The target was a DUF1330 domain-containing protein from Pseudomonadota.

Target sequence: MPAYMISWVRVEDTEVHSKDYLPNAHAILTRHGGKALSIIDNLEATEGNLPDGRFILMEFPTKAHAEGFYNDEEYQPLKALRHTISNSDMAIFDEGLVA

Starting nanobody, numbered sequentially along the chain: QVQLVESGGGMVQPGGSLRLSCAASGFTGEDGYWSWVRRAPGKGPEWVSVIFLSTGRKSYADSVEGRFTISRDNAKNTLYLQMNSLKPEDTALYYCARTNFLSDGSLRTYWGQGTQVTVSS

A model of the two together, with the target as the first chain:
Amino acid sequence: MPAYMISWVRVEDTEVHSKDYLPNAHAILTRHGGKALSIIDNLEATEGNLPDGRFILMEFPTKAHAEGFYNDEEYQPLKALRHTISNSDMAIFDEGLVA
Amino acid sequence: QVQLVESGGGMVQPGGSLRLSCAASGFTGEDGYWSWVRRAPGKGPEWVSVIFLSTGRKSYADSVEGRFTISRDNAKNTLYLQMNSLKPEDTALYYCARTNFLSDGSLRTYWGQGTQVTVSS
Repeated sequence: MPAYMISWVRVEDTEVHSKDYLPNAHAILTRHGGKALSIIDNLEATEGNLPDGRFILMEFPTKAHAEGFYNDEEYQPLKALRHTISNSDMAIFDEGLVA
Repeated sequence: QVQLVESGGGMVQPGGSLRLSCAASGFTGEDGYWSWVRRAPGKGPEWVSVIFLSTGRKSYADSVEGRFTISRDNAKNTLYLQMNSLKPEDTALYYCARTNFLSDGSLRTYWGQGTQVTVSS
């Protein structure tokens, strides 16, 4: 059963993010079978309030793959970096799909 | 052929200081990152500190922030970890690790053999 990750990302240091985080994080993400389904810089709310920032929808083959990415030893320094140069709201889920 | 060689470990009393070194040879790129990782007795690996090679940005695990300082000397191709205010829980085998891109775009991490740090009275 595929798993999904949704996030809104607000980058504070774009140079460090683009040079140190993105290329390395992408390599690890790909290793765990992750792929982006949607990236929207300014997702407009139709109703209510949504978090600010770049919206990203990711798909993984399973929830275990998504957790494998998040807990990858090589990812931990990148996760720590991301926390110092950006703010994000995110969730991982693999259930609740409705036809 | 790449190599990482750690040195500078030893035995110190609580509150003491040590400086670890990691000499690198054979690396041709300035991409990726260079890290210290430790393994305490009976524990798995714990990331300690990192320096990103493109920007020089540094980051630390919460458990060592304010006490440890990572740095590099580009002329000597050497990574350092200055460890101050050492505690018994810092006792571990400290590894130097360097993660770089391969030509196919994937990442690879190279490891040294480690240097032992023991903090006890």

All structures and effects on binding described here were computed, not measured.

The first round changed the binder's tyrosine 33 to tryptophan in CDR1 and phenylalanine 101 to methionine in CDR3. Tyr33 had rested against the target's Asn24 and Pro77 and hydrogen-bonded to its Glu74 backbone, while Phe101 had covered target Pro23 and Asn24. The result was a tighter predicted binder, which became the reference, the design on which further replacements were made and judged. Trp33 gave up the hydrogen bond but added packing against target Glu74 and Leu78, and Met101 kept only Pro23. Binder Thr55 and Arg57 also reached target Val16 and Leu81, respectively. Neither replacement could be credited alone.

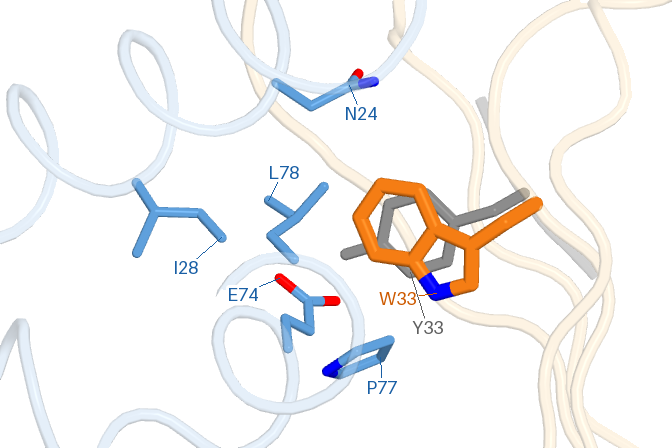
Tyrosine 33 to tryptophan, with the old side chain gray, the new one orange, and target Asn24, Ile28, Glu74, Pro77 and Leu78 blue. These views use one predicted model apiece and draw its polar contacts as dashes; the discussion ignores those that don't recur across predictions.

Round two paired serine 54 to tyrosine in CDR2 with leucine 107 to asparagine in CDR3. Ser54 had grazed target Lys19 and Asp20, whereas Leu107 had lain against target Ala27 and Ile28. According to the model, the pair probably lowered affinity sharply. The binder could not be placed reliably, so there were no contacts to read, though a polar amide would plausibly suit that hydrophobic patch poorly.

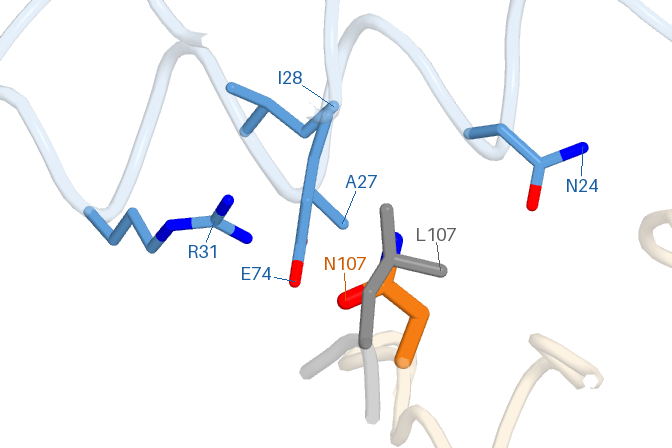
Leucine 107 to asparagine, with target Asn24, Ala27, Ile28, Arg31 and Glu74.

Serine 54 to tyrosine came up again, now with methionine 101 to valine. The serine had sat at the edge of target Lys19 and Asp20, and the methionine against target Pro23. With these replacements, predicted affinity fell steeply, and no dependable binding mode emerged. Tyr54 was common to this round and the previous one, but the short, branched valine may also have lacked the necessary reach.

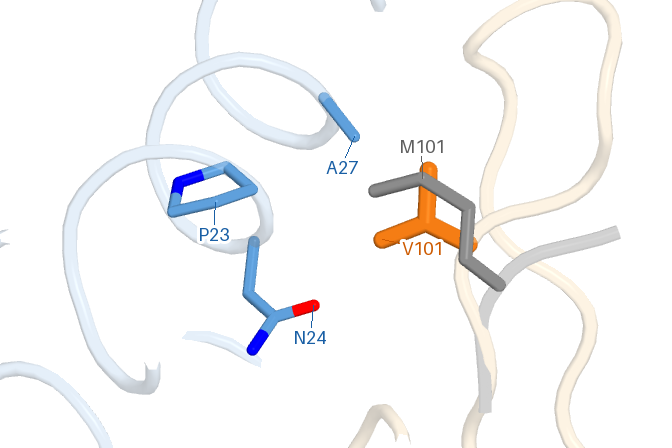
Methionine 101 to valine, with target Pro23, Asn24 and Ala27.

Round four combined tryptophan 33 to valine with threonine 55 to histidine. Trp33 had spanned target Asn24, Glu74, Pro77 and Leu78, while Thr55, in CDR2, had nestled against target Val16, Lys19 and Asp20, hydrogen-bonding to the aspartate. Carrying both, the nanobody was probably a far weaker binder than the reference. Its modelled position was uncertain. Removing a broad ring or crowding the threonine's site could each have been responsible.

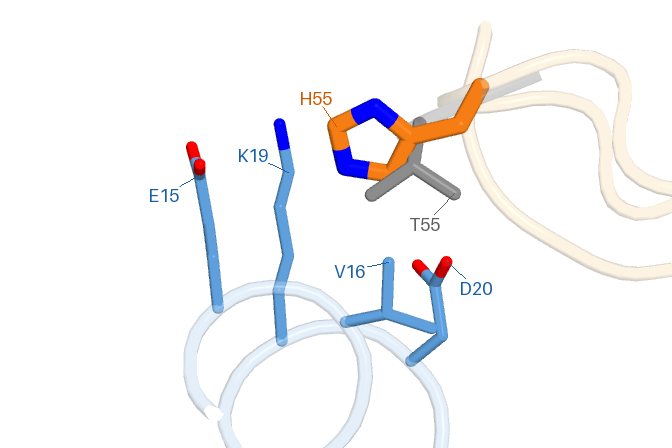
Threonine 55 to histidine, with target Glu15, Val16, Lys19 and Asp20.

Next came serine 54 to histidine and leucine 107 to tyrosine, altering the light touch on target Lys19 and Asp20 and the packing against target Ala27 and Ile28. Put simply, the pair was predicted to make the binder stick much less tightly. The model offered no trustworthy arrangement of the complex. One or both rings may have been too bulky.

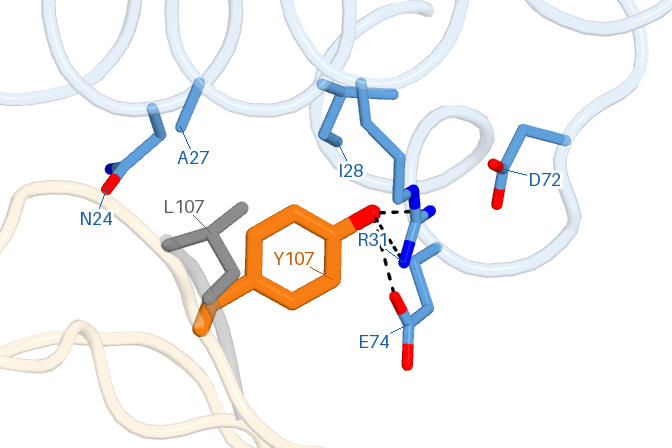
Leucine 107 to tyrosine, with target Asn24, Ala27, Ile28, Arg31, Asp72 and Glu74.

Round six changed threonine 109 to asparagine, at a CDR3 position that had hydrogen-bonded to target Glu74. This single replacement gave a looser predicted binder than the reference. Asn109 only brushed the glutamate. An amide can donate hydrogen bonds too, so the loss probably came down to geometry, with the threonine hydroxyl better placed to meet the carboxylate.

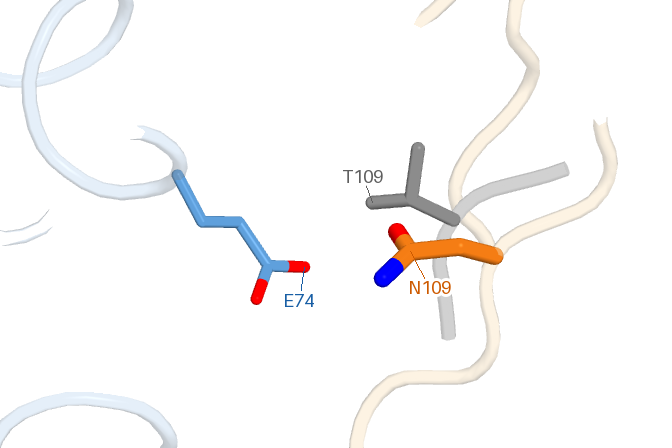
Threonine 109 to asparagine, beside target Glu74.

Serine 54 to leucine was then tried alone, where the serine had made only glancing contact with target Lys19 and Asp20. Per the model, it probably left affinity about where it was, and the reference kept its serine. Leu54 did settle against Lys19, but packing on a flexible lysine at the margin of an interface may be worth little.

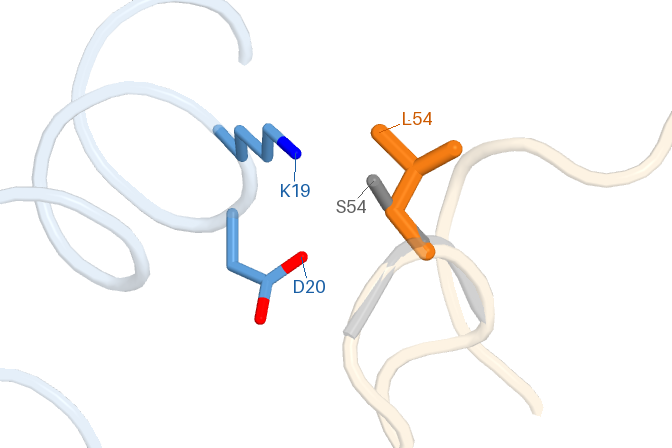
Serine 54 to leucine, with target Lys19 and Asp20.

Round eight took glycine 32 to serine in CDR1, where the glycine had made no consistent contact with the target. Computed affinity was essentially preserved, and the replacement was not carried forward. Ser32 hydrogen-bonded to target Asn24, which binder Met101 now touched as well, and binder Arg57 traded packing against target Leu81 for a hydrogen bond to Thr84. The new bonds may only have repaid the cost of displacing water.

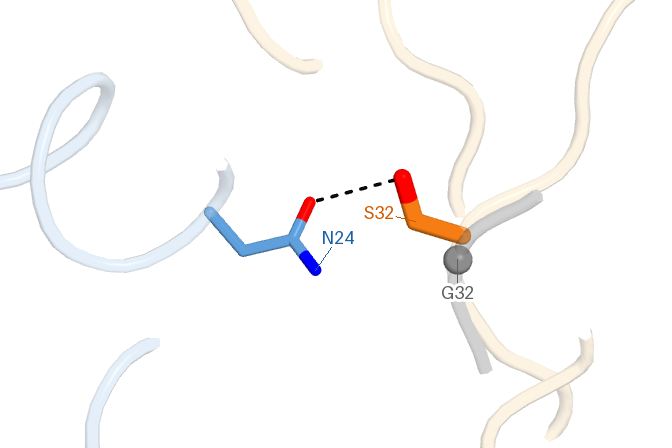
Glycine 32 to serine, beside target Asn24.

Serine 59 to glycine in CDR2 was tested with glycine 105 to aspartate in CDR3. Ser59 had skimmed target Ala80, Leu81 and Thr84, and Gly105 had scarcely reached target Ala27. With both in place, the binder was predicted to be little different from the reference, which stood. Gly59 made no lasting contact, Asp105 stayed marginal, and the binder's framework Trp47 gained a backbone hydrogen bond to target Glu73. Neither replaced position seemed to bear much load.

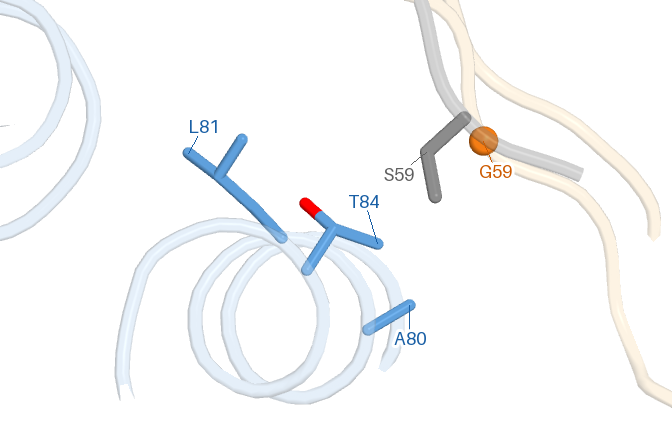
Serine 59 to glycine, with target Ala80, Leu81 and Thr84.

Round ten changed glycine 105 to methionine, again on the fringe of target Ala27. In short, the binder was expected to stick much as before, and the glycine was retained. Even the long methionine hardly met Ala27, which suggested, as the aspartate had, that side chains here lie mostly in solvent.

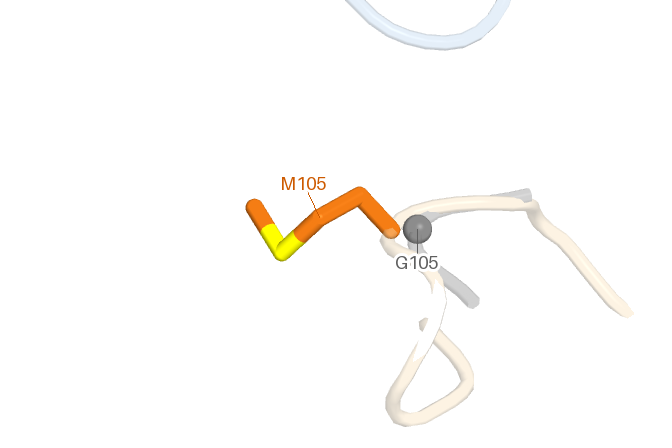
Glycine 105 to methionine, with no target residue near enough to draw.

Round eleven changed arginine 57 to alanine in CDR2. Arg57 had formed a salt bridge with target Asp13 and lain along target Val16 and Leu81. The variant was a tighter predicted binder and became the reference. Ala57 kept only the Val16 contact, but binder Ser54 and Thr55 gained backbone hydrogen bonds to target Asp20, and binder Ser59 closed onto target Ala80. An exposed salt bridge often contributes little, and removing the long side chain may have let the loop seat better.

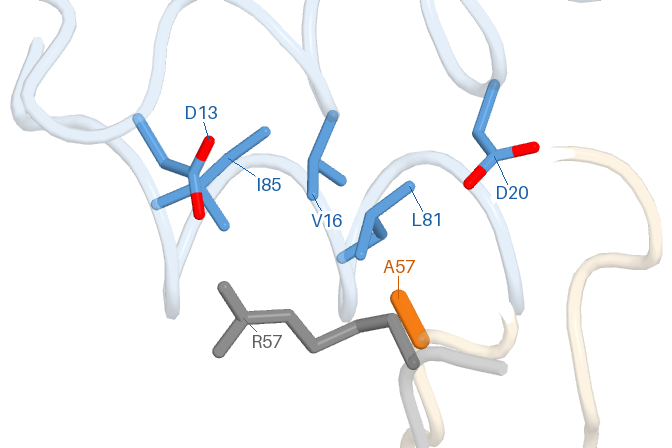
Arginine 57 to alanine, with target Asp13, Val16, Asp20, Leu81 and Ile85.

On that background, valine 50 to tryptophan was paired with phenylalanine 52 to histidine, both in CDR2. Val50 had touched target Pro77, and Phe52 had sat among target Asp20, Pro77, Leu78 and Leu81. By the model's account, affinity probably dropped a long way. No convincing complex emerged. Tryptophan may have crowded the proline, and the more polar histidine may have been a poor partner for the leucines.

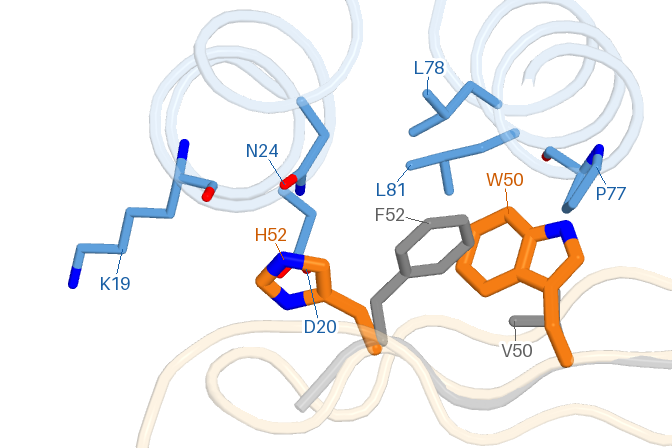
Phenylalanine 52 to histidine and valine 50 to tryptophan, superimposed on the earlier design's pose, with target Lys19, Asp20, Asn24, Pro77, Leu78 and Leu81.

Round thirteen combined glycine 32 to glutamine with valine 50 to methionine. In this reference, Gly32 had just grazed target Asn24, and Val50 had rested on target Pro77. Where both were replaced, predicted affinity slid a long way. Gln32 packed against Asn24 and Met50 still met Pro77, but binder Phe52 lost that proline. The backbone bonds from binder Ser54 and Thr55 to target Asp20 also went, although binder Trp47 gained one to target Glu73. Added bulk at either site may have shifted CDR2.

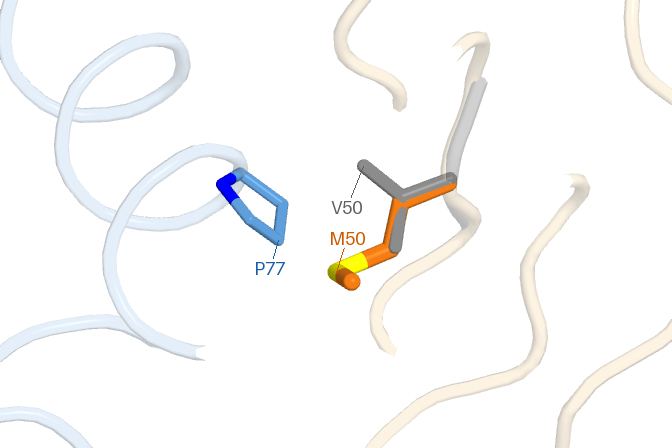
Valine 50 to methionine, beside target Pro77.

Leucine 107 to threonine then tested the contact with target Ala27 and Ile28 in isolation. Carrying the threonine, the nanobody was predicted to be a much weaker binder than the reference. Thr107 left that patch and hydrogen-bonded to target Arg31 and Glu74, while binder Met101 picked up target Asn24. These gains apparently could not replace a well-fitted aliphatic side chain, a reading consistent with the earlier pairs containing asparagine or tyrosine here.

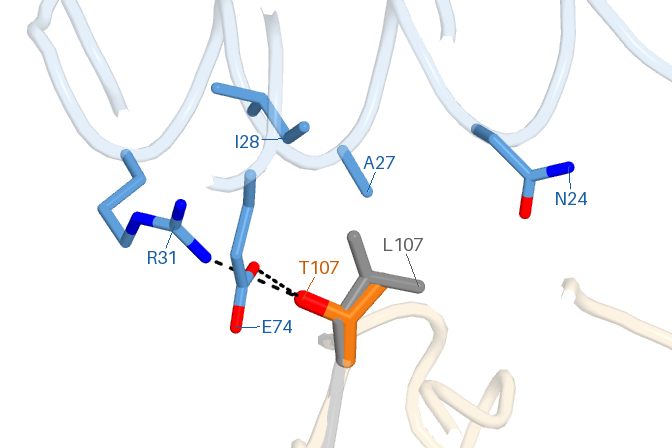
Leucine 107 to threonine, with target Asn24, Ala27, Ile28, Arg31 and Glu74.

Round fifteen took alanine 57 to tryptophan, where the alanine had touched only target Val16. Simply put, the modelled binder stuck less tightly. Trp57 spread across target Val16, Leu81, Thr84 and Ile85, and the binder's framework Pro45 met target Glu73. However, the backbone bonds to target Asp20 were lost, along with binder Ser59's contact with target Ala80. As with arginine, a large side chain seemed to make its own contacts at its neighbours' expense.

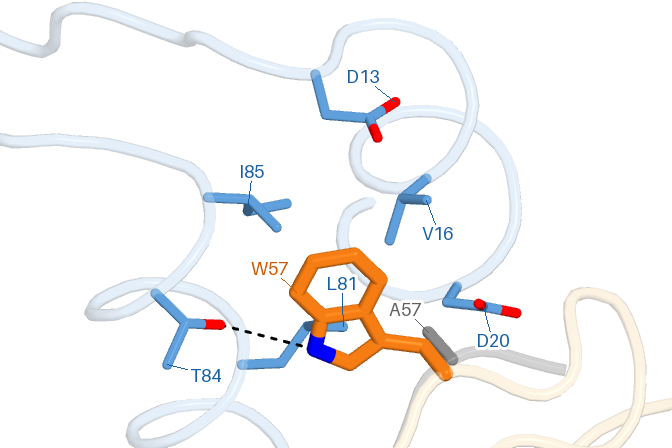
Alanine 57 to tryptophan, with target Asp13, Val16, Asp20, Leu81, Thr84 and Ile85.

Valine 50 to tryptophan returned alongside threonine 55 to asparagine. Val50 had met target Pro77, and Thr55 had contacted target Val16, Lys19 and Asp20, with hydrogen bonds to the last. The combination gave a far looser predicted binder than the reference. Trp50 reached target Pro77 and Ala80, while Asn55 kept only Val16 and a hydrogen bond to Asp20. Among other shifts, binder Trp47 came off target Ala80 and binder Phe52 off target Asp20. The tryptophan may have displaced its neighbours, though its effect could not be separated from the asparagine's.

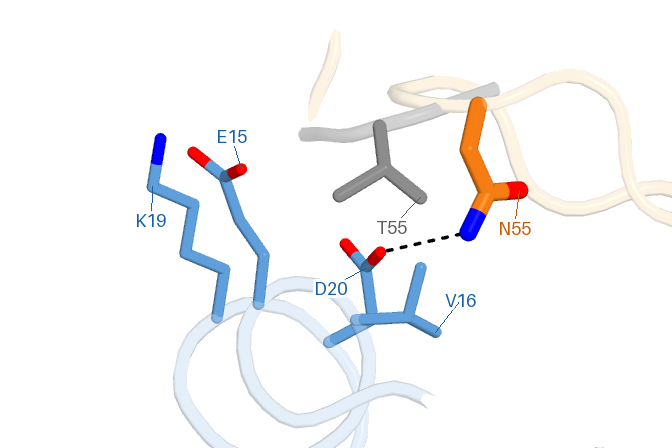
Threonine 55 to asparagine, with target Glu15, Val16, Lys19 and Asp20.

Round seventeen changed tryptophan 33 to tyrosine, the starting residue. In the current reference, Trp33 had packed against only target Asn24 and Leu78. Per the model, the replacement probably boosted affinity, and this variant became the reference. Tyr33 held those contacts, added target Pro77 and hydrogen-bonded to the target's Glu74 backbone, so its hydroxyl plausibly anchored the ring. Binder Pro45 and Leu107 gained target Glu73 and Asn24, respectively. The backbone bonds to target Asp20 disappeared, suggesting that they had not been essential.

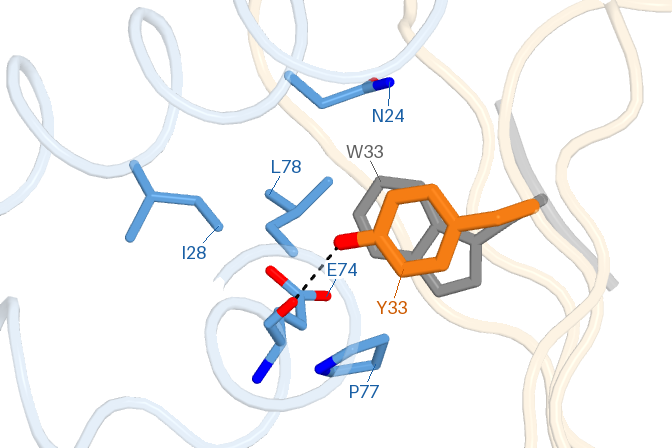
Tryptophan 33 to tyrosine, with target Asn24, Ile28, Glu74, Pro77 and Leu78.

Tyrosine 33 to histidine was next combined with serine 54 to tyrosine. Tyr33 had engaged target Asn24, Pro77, Leu78 and the Glu74 backbone, while Ser54 had brushed target Lys19 and Asp20. With these replacements, computed affinity plunged. His33 made only faint contact with Asn24 and Pro77, and Tyr54 leaned on Lys19 as binder Thr55 lost it. Histidine was probably too short to stand in for tyrosine, although every variant containing Tyr54 had also fared badly.

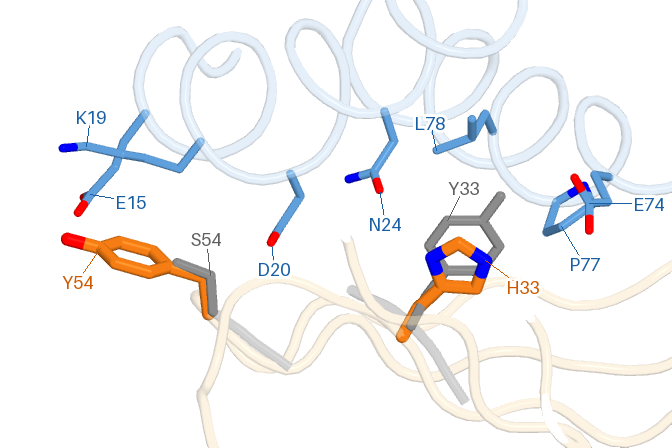
Tyrosine 33 to histidine and serine 54 to tyrosine, with target Glu15, Lys19, Asp20, Asn24, Glu74, Pro77 and Leu78.

Round nineteen changed serine 59 to lysine, where the serine had sat against target Ala80. Carrying the lysine, the nanobody was predicted to be a weaker binder than the reference. Lys59 reached instead to target Leu81 and Thr84, hydrogen-bonding to the threonine, while binder Ala57 lost target Val16. The longer side chain may have lifted this stretch of CDR2 away from the surface.

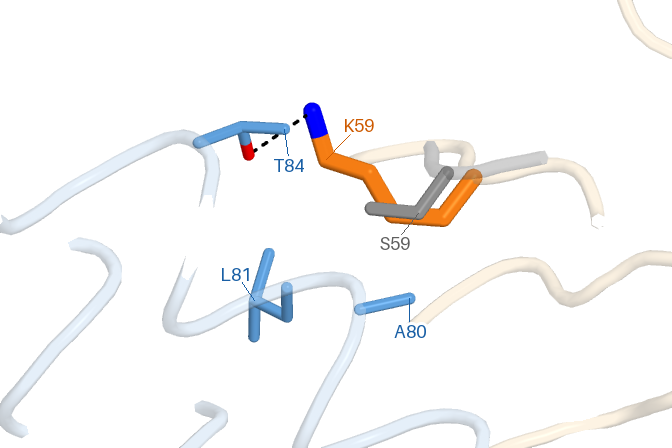
Serine 59 to lysine, with target Ala80, Leu81 and Thr84.

The best design overall came from round seventeen. It differed from the start only by arginine 57 to alanine and phenylalanine 101 to methionine, yet it was predicted to bind far more tightly, with a confidently modelled interface.

Final sequence: QVQLVESGGGMVQPGGSLRLSCAASGFTGEDGYWSWVRRAPGKGPEWVSVIFLSTGAKSYADSVEGRFTISRDNAKNTLYLQMNSLKPEDTALYYCARTNMLSDGSLRTYWGQGTQVTVSS

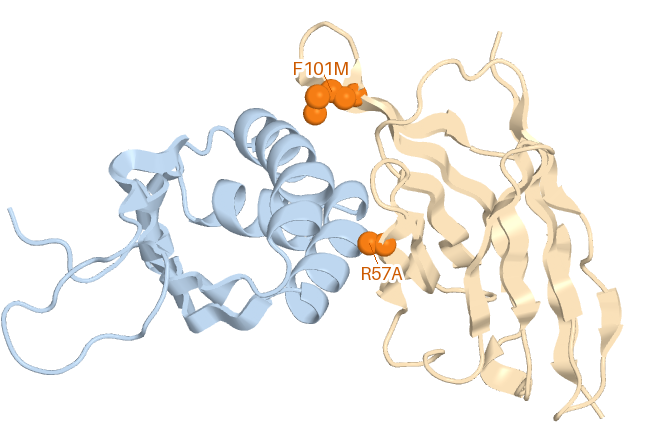
The whole final complex, with the target pale blue, the binder pale orange, and the side chains that differ from the start as orange spheres.

Taken together, the predictions favored a close fit against a largely helical target surface. At its centre, the target's Pro77, Leu78 and Leu81 were best served by aromatic rings at binder positions 33 and 52, supported by a compact Val50 and the framework Trp47. At position 33, tyrosine was preferred, offering both packing and a bond to the target's Glu74 backbone. Around that core, the favored binder had leucine at 107 for target Ala27 and Ile28, and threonines at 55 and 109 for the target's Asp20 and Glu74 carboxylates. Its Met101 covered target Pro23, although positions 50, 52, 55 and 101 were only ever changed in pairs, so their preferences were less certain.

The predictions also favored small side chains at binder positions 57 and 59, and were indifferent to serine at 32, leucine at 54 and methionine at 105. They went against polar replacements at 107, and against combinations that enlarged position 50, shrank position 33 or put a ring at 54. Extra contacts were a poor guide on their own, since a side chain that touched more of the target often cost its neighbours their fit.